The target is an acyl carrier protein from Hyphomicrobiales.

Target sequence: MTDEDIRRLIAEALRYAAVPHFRDSDVEAAFVAGARDIAVRDLDIDSLASMELCIAIETSTGVSIVPGDLVSIASLGQLVDRVRGG

Starting nanobody binder, numbered sequentially along the chain: QVQLVETGGGLVQAGGSLRLSCAASGNISRKLAFGWYRQAPGKQRELVAAITRGGRRFYADSVQGRFTISRDNAKNAVYLQMNSLTPEDTAVYFCNARKRREGGPFKMKEYWGQGTQVTVSS

Predicted complex (target, then binder):
Amino acid sequence: MTDEDIRRLIAEALRYAAVPHFRDSDVEAAFVAGARDIAVRDLDIDSLASMELCIAIETSTGVSIVPGDLVSIASLGQLVDRVRGG
Amino acid sequence: QVQLVETGGGLVQAGGSLRLSCAASGNISRKLAFGWYRQAPGKQRELVAAITRGGRRFYADSVQGRFTISRDNAKNAVYLQMNSLTPEDTAVYFCNARKRREGGPFKMKEYWGQGTQVTVSS
């Protein structure tokens, strides 16, 4: 699975979790293309969205990530690394 | 096509307990992640609890310590044990199942039950 594949997976998981300000944004397109990293704090993920995101990632990839782990993941690029390593 | 059927809802006094069950059609529960959602009148549907294929459990803050989700893959079933119920738990409870979609665009397949009413009286 390429890094581009993983970026698309994460973007779909963010869409599924209904993370605000991400869907259909210039930021989404730039992230998927690999042109931009995104700080997790800039996504305004609440506790329900963080659970939905973790469930979506595990369901789609098999990589186990819990909401507590998202606190320690500073950017979507780091999340890509976690999914790749898993 | 996966069908989900909820049972176990009803009327219960505050402080009481109920156990909800959700039976999935077919013998594919090992491939599914399950969740329980609830919707009270005039409110948006919210996630209450979820359990992954590997057995990892998630709970909304409002039910942590009172509710327990579990699964029985041999019976294609998922359960929600609800203890210490309050009137604020009154809602229609929905079973949800998700699986990875293979061979197509990267998306999950998602399935919903019809819901079961839980009413907690004071």
């Amino acid at each position: 699975m390429t890094d581009e594949d993983i970026r698309r997976l994460i973007a779909e998981a963010l869409r599924y979790a209904a993370v605000p300000h991400f869907r259909d944004s210039d930021v989404e397109a730039a992230f998927v293309a690999g042109a931009r990293d995104i700080a997790v704090r800039d996504l305004d993920i609440d506790s329900l969205a963080s659970m939905e995101l973790c469930i979506a990632i595990e369901t789609s990839t098999g990589v186990s990530i819990v909401p507590g782990d998202l606190v320690s993941i500073a950017s979507l690029g780091q999340l890509v690394d976690r999914v790749r390593g898993g | 096509q996966v069908q989900l059927v909820e049972t176990g809802g009803g009327l219960v006094q505050a402080g009481g307990s109920l156990r909800l069950s959700c039976a999935a059609s077919g013998n594919i529960s090992r491939k599914l992640a399950f969740g329980w959602y609830r919707q009270a009148p005039g409110k948006q549907r919210e996630l209450v609890a979820a359990i992954t294929r590997g057995g990892r459990r998630f709970y909304a803050d409002s039910v942590q310590g009172r509710f327990t989700i579990s699964r029985d893959n041999a019976k294609n079933a998922v359960y929600l044990q609800m203890n210490s119920l309050t009137p604020e738990d009154t809602a229609v409870y929905f079973c949800n199942a998700r699986k990875r979609r293979e061979g197509g665009p990267f998306k999950m397949k998602e399935y919903w039950g019809q819901g079961t009413q839980v009413t907690v009286s004071s």

Every structure and binding verdict here comes from computation rather than experiment.

Q: What happens to predicted binding with R98E/R100K in the binder's CDR3?

A: It gets weaker, and the complex cannot be modelled reliably. R98 had formed a salt bridge with target E52 and touched Y16 and I55, while R100 hydrogen-bonded to the target's S60 backbone. Glutamate may repel E52, though either substitution could be responsible. The starting design remains the parent sequence.

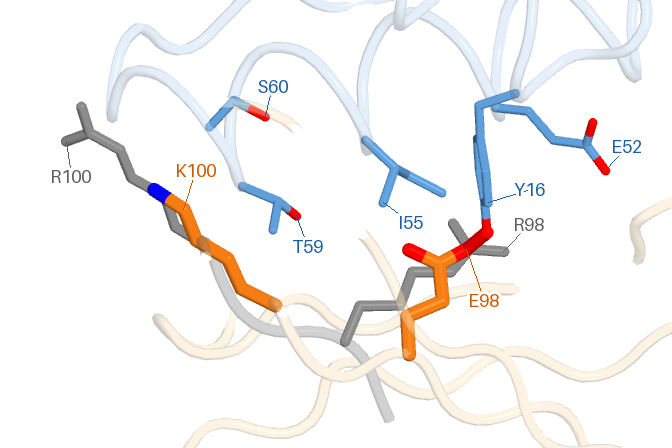
R98E/R100K near target Y16, E52 and S60, with old side chains gray, new ones orange and target residues blue. Here and below, any dashes link polar atoms that lie close in one sampled model; the discussion ignores those that don't recur across predictions.

Q: Could T52L in CDR2 give the binder a tighter hold?

A: Yes, a tighter hold is predicted. Threonine hydrogen-bonded to target E58. Leucine gives up that bond but still lies against E58 and also reaches target I55, so nonpolar contact seems worth more here. This candidate becomes the parent sequence.

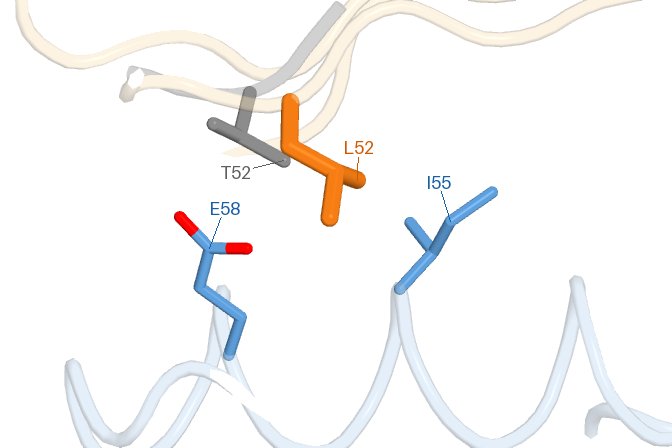
T52L beside target I55 and E58.

Q: Does R53N/R100L/M108S/E110M weaken the interaction?

A: Yes, the modelled interaction weakens. In CDR3, S108 loses methionine's contacts with target Y16, A56 and T59. L100 trades the S60 hydrogen bond for contact with target T59, and M110 touches Y16 without glutamate's hydrogen bond. Binder position 53 makes no lasting contact either way. Lost packing at 108 is a plausible but untested cause.

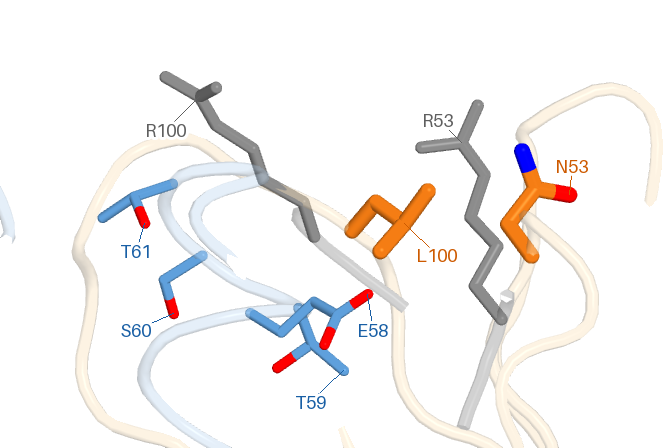
R100L and R53N near target E58, T59 and S60.

Q: Does M108L alone impair binding?

A: No, predicted binding is left about the same. Leucine keeps methionine's nonpolar contacts with target A56 and T59, although it loses Y16, and binder L47 slips away from target E52. The parent sequence stays unchanged.

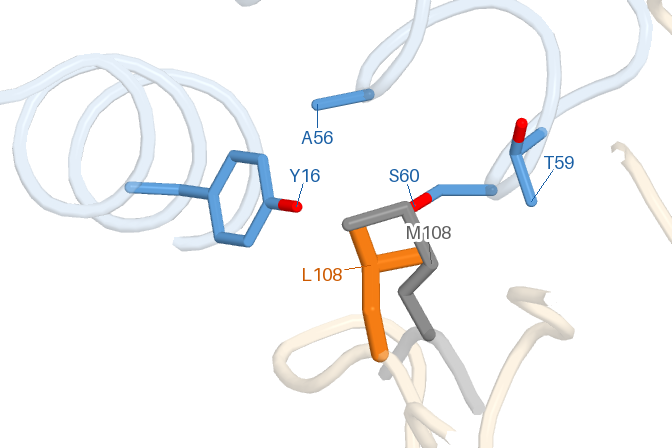
M108L among target Y16, A56 and T59.

Q: Is Y59R/F106G/M108L/E110W expected to be beneficial, detrimental or neutral?

A: Strongly beneficial, by prediction. F106 had rested on target M1 and L9. With glycine there, neighbouring binder P105 settles against target D5, R8 and L9, perhaps because the loop bends more freely. L108 touches target Y16, A56 and T59 and adds a backbone hydrogen bond to Y16. W110 sets a broad aromatic face against Y16, in place of glutamate's hydrogen bond. Binder position 59 only grazes target M51, before and after. The credit is shared, and all four carry into the new parent sequence.

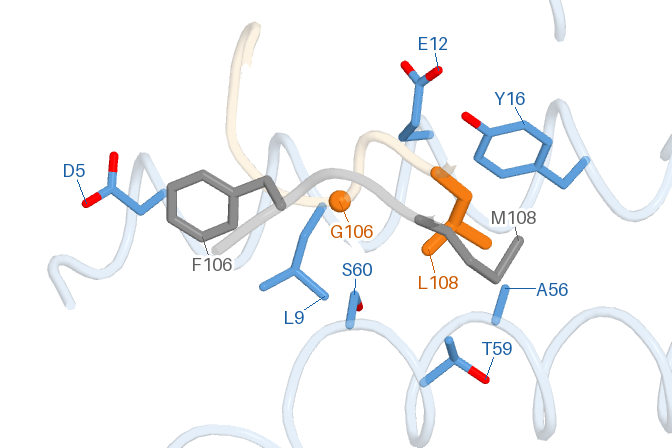
M108L and F106G near target L9, E12, Y16 and T59.

Q: Which is predicted to bind more strongly, F34M/R100P or the parent sequence?

A: The candidate appears stronger. Proline gives up R100's hydrogen bond to the target's S60 backbone, rests against T59, and may stiffen CDR3. Position 34 in CDR1 has no persistent target contact with either residue, so any effect there is probably indirect. Both substitutions join the parent sequence.

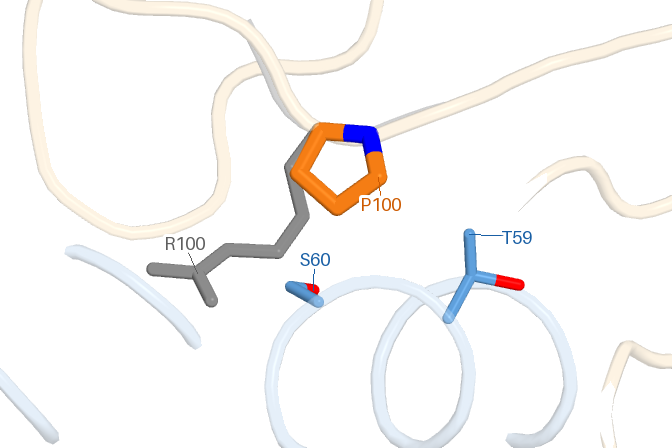
R100P beside target T59 and S60.

Q: What happens to predicted binding with R98Y/G106R?

A: It gets much weaker. Y98 keeps contact with target I55 but cannot replace arginine's salt bridge to E52. R106 leans on target E12, which glycine only brushed. The binder repositions, and its framework residues Y37 and L47 lose their hydrogen bond and contact with E52, respectively.

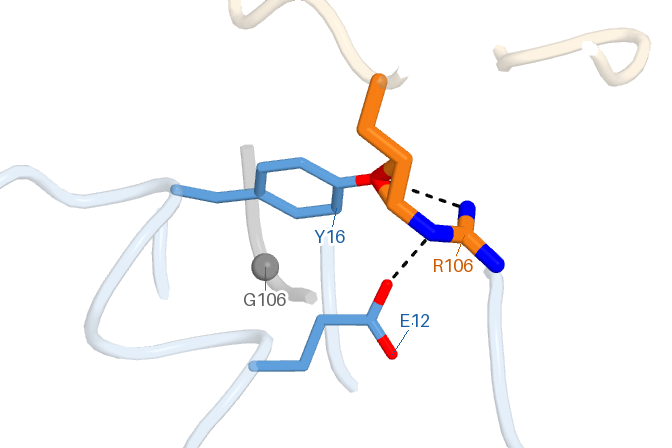
G106R near target E12 and Y16, with the old binder superimposed on the new pose.

Q: Could L108A tighten the binder's hold?

A: No, the predicted hold is far looser, with no dependable binding arrangement. Leucine spanned target Y16, A56 and T59. Alanine is probably too short to cover that patch, which suggests the position needs hydrophobic bulk.

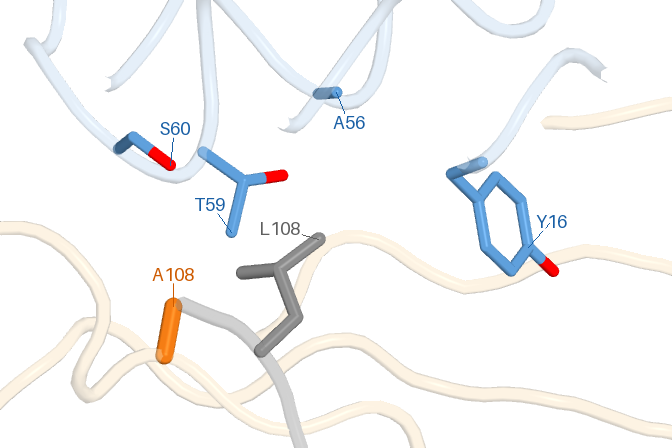
L108A among target Y16, A56 and T59.

Q: Does R56K/R98M weaken the interaction?

A: Yes, severely in the prediction, and the binder cannot be placed with confidence. R56 in CDR2 had a salt bridge to target E58, a hydrogen bond to S64 and contact with V66. Lysine keeps the charge but has less reach, while M98 has no charge to offer target E52. Their effects cannot be separated here.

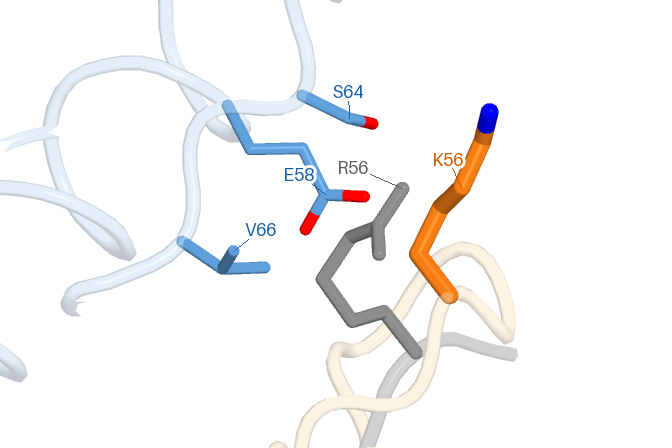
R56K near target E58, S64 and V66.

Q: Does K31R/G106N impair binding?

A: Yes, predicted binding is badly impaired. In CDR1, K31 grazed target T59, and arginine finds no regular partner. N106 reaches target M1 and L9, but binder P105 loses target R8 and L9. A side chain at 106 may displace the proline, though K31R could also contribute.

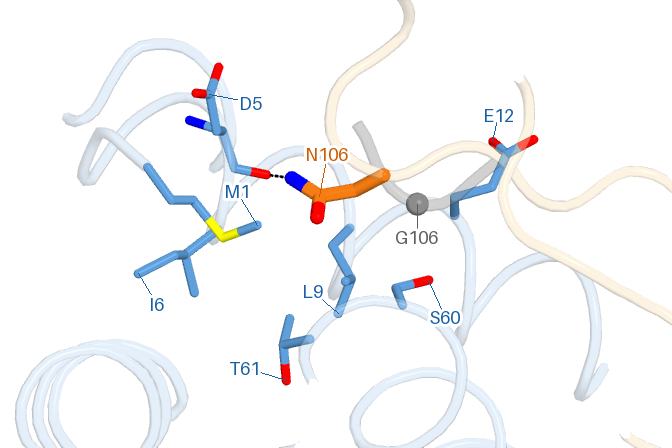
G106N near target M1, L9 and E12.

Q: Is R98W expected to be beneficial, detrimental or neutral?

A: Strongly detrimental, by prediction. Tryptophan lies against target M51 and I55, but the E52 salt bridge is gone. The binder moves, losing Y37's hydrogen bond and L47's contact with that same glutamate. Hydrophobic surface apparently cannot stand in for arginine's charge.

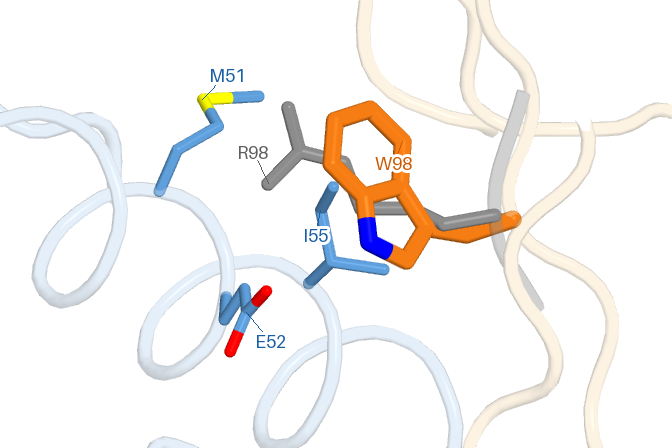
R98W near target M51, E52 and I55, with the old binder superimposed on the new pose.

Q: Which is predicted to bind more strongly, R98N/G106L or the parent sequence?

A: The parent sequence, by a wide margin. N98 touches target I55 but loses the E52 salt bridge, and L106 presses on target L9 and E12. The binder settles differently, with R56 losing its bonds to target E58 and S64. New backbone hydrogen bonds from binder R53 and G54 to E58 do not appear to compensate.

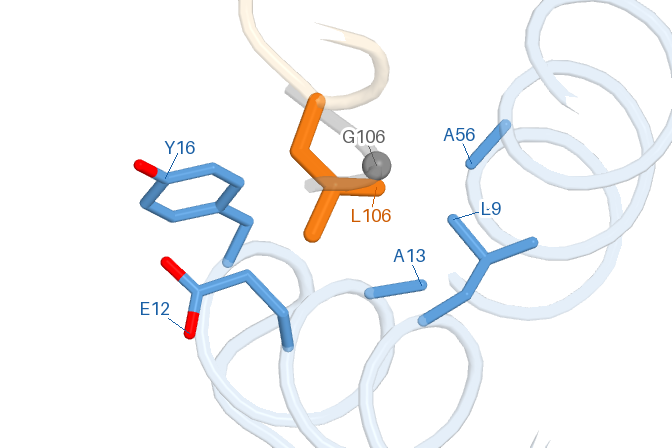
G106L near target L9, E12 and Y16, with the old binder superimposed on the new pose.

Q: What happens to predicted binding with A33N/L52F/P105S/L108N?

A: It falls sharply, and no trustworthy complex emerges. Binder A33 had only skimmed target T59, but L52 lay against target I55 and E58, P105 against D5, R8 and L9, and L108 against Y16, A56 and T59. Polar residues at 105 and 108 may suit those patches poorly, but no single cause can be identified.

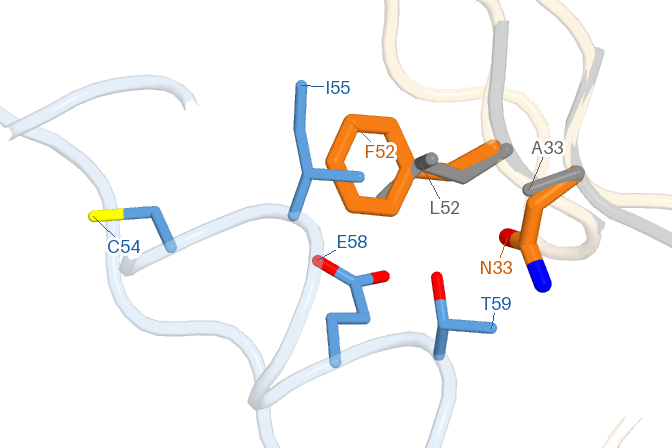
L52F and A33N near target I55, E58 and T59, with the candidate superimposed on the earlier pose.

Q: Could R59Y, restoring the original CDR2 tyrosine, give a tighter hold?

A: No, the predicted hold stays similar. Both residues merely brush target M51, so Y59R probably contributed little to the earlier gain. The parent sequence keeps R59.

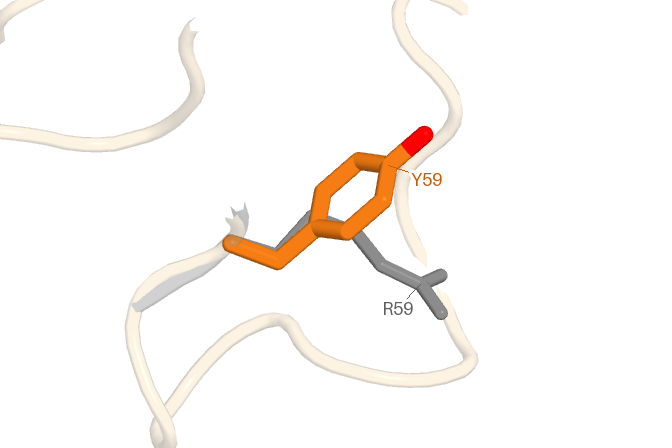
R59Y, with no target residue close enough to draw.

Q: Does F58L in CDR2 weaken the interaction?

A: No, the modelled interaction is essentially unaffected. Leucine keeps phenylalanine's contacts with target M51, I55 and P67 and swaps C54 for V66, so a ring seems optional. Binder R56 loses its bonds to target E58 and S64, perhaps offset by R53's new backbone hydrogen bond to E58. The parent sequence keeps F58.

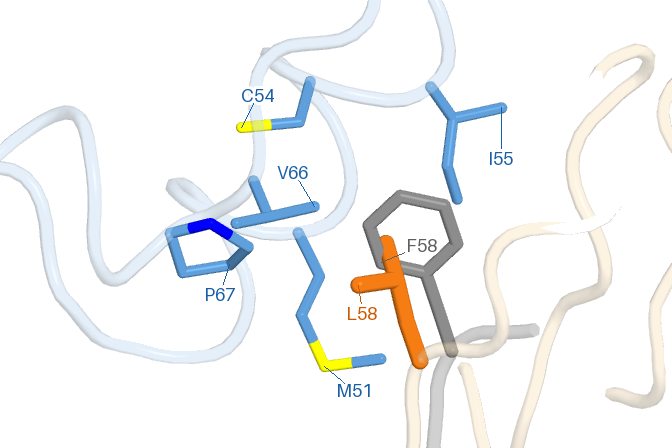
F58L among target M51, C54, I55, V66 and P67.

Q: Does R98Y alone impair binding?

A: Yes, predicted binding is heavily impaired. Tyrosine retains target I55 but forfeits the E52 salt bridge. As the binder reorients, Y37 loses its hydrogen bond to E52, and R56 its salt bridge to target E58. This substitution could by itself explain the drop with R98Y/G106R.

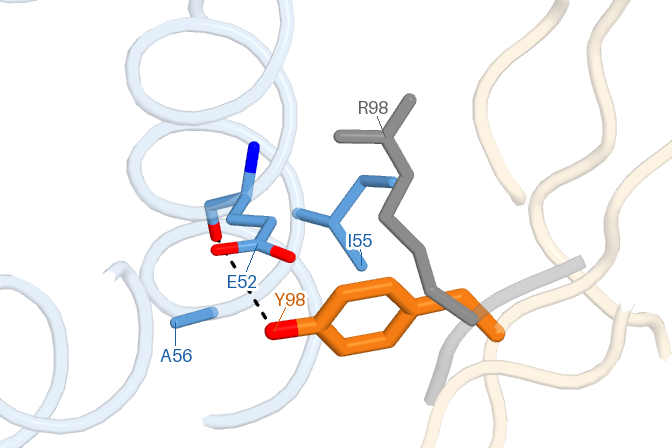
R98Y near target E52 and I55, with the old binder superimposed on the new pose.

Q: Is A50L in CDR2 expected to be beneficial, detrimental or neutral?

A: Strongly detrimental, with no credible docking predicted. Alanine made only glancing contact with target I55. There may simply be no room for leucine between the binder and that helix.

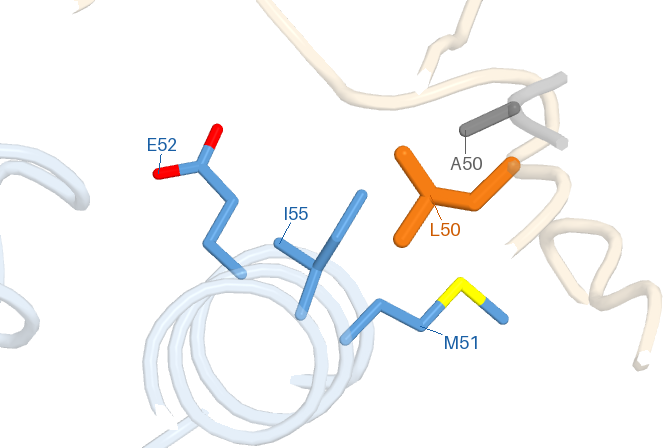
A50L near target M51, E52 and I55.

Q: Which is predicted to bind more strongly, P105R/W110V or the parent sequence?

A: The parent sequence, by far. Proline nestled against target D5, R8 and L9, whereas arginine only skims D5 and R8. V110 still meets target Y16 but offers less surface than tryptophan, and binder L108 loses its backbone hydrogen bond to Y16. Either substitution could underlie the loss.

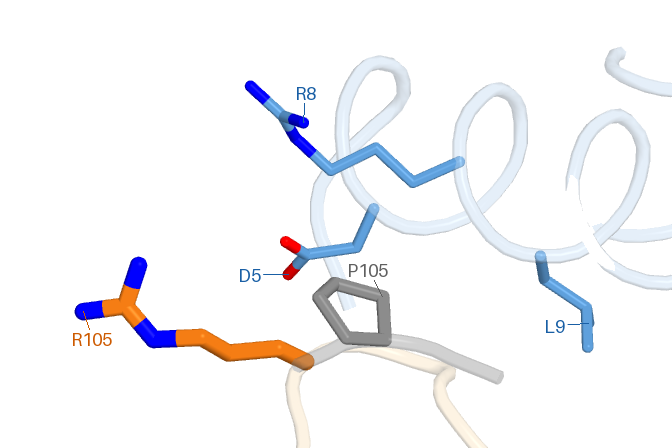
P105R near target D5, R8 and L9.

Q: What happens to predicted binding with L32M/R53K/R98L/W110F?

A: It gets much weaker. Binder positions 32 and 53 have no lasting target contact before or after, and F110 stays against target Y16. L98 touches target Y16, I55, A56 and T59 but loses the E52 salt bridge. That loss is the likeliest cause, given the other replacements of R98.

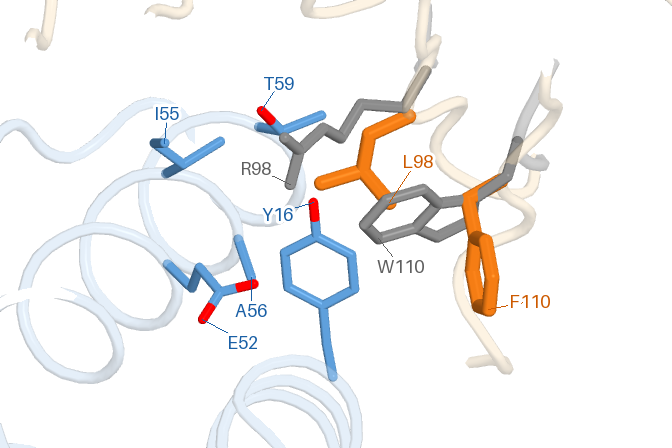
R98L and W110F near target Y16, E52, I55 and T59.

The best design overall carries F34M/T52L/Y59R/R100P/F106G/M108L/E110W. It has a confidently modelled interface and is predicted to bind far better than the starting nanobody.

Final sequence: QVQLVETGGGLVQAGGSLRLSCAASGNISRKLAMGWYRQAPGKQRELVAAILRGGRRFRADSVQGRFTISRDNAKNAVYLQMNSLTPEDTAVYFCNARKPREGGPGKLKWYWGQGTQVTVSS

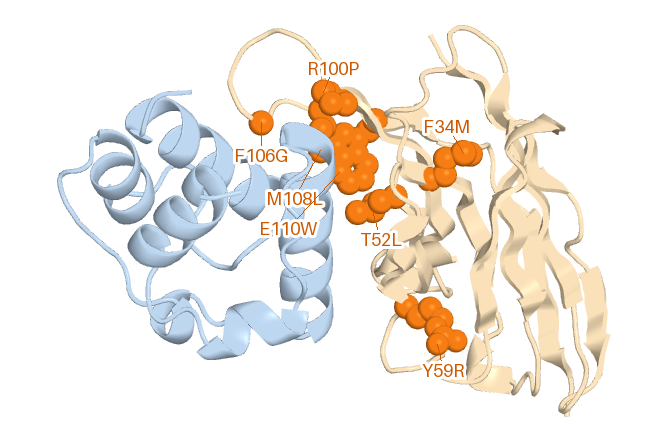
The final complex, with the target pale blue, the binder pale orange and side chains that differ from the start as orange spheres.

Against this target, the predictions favor a binder that pairs with the helical glutamates and covers the nonpolar surface around them. R98, supported by Y37 and L47, engages target E52, and every candidate that replaces this arginine fares worse. R56 pairs with target E58, though that link looks more negotiable. Around target I55, the models favor leucine at binder position 52, phenylalanine or leucine at 58, and a small alanine at 50.

In CDR3, they favor leucine or methionine at 108 over target Y16, A56 and T59. Tryptophan at 110 against target Y16, proline at 100 against T59, and P105 with G106 beside the target's first helix also belong to the favored design, though none is tested alone. The changes to avoid are removing the charge at 98, shrinking 108, enlarging 50 and, less certainly, disturbing P105 or G106.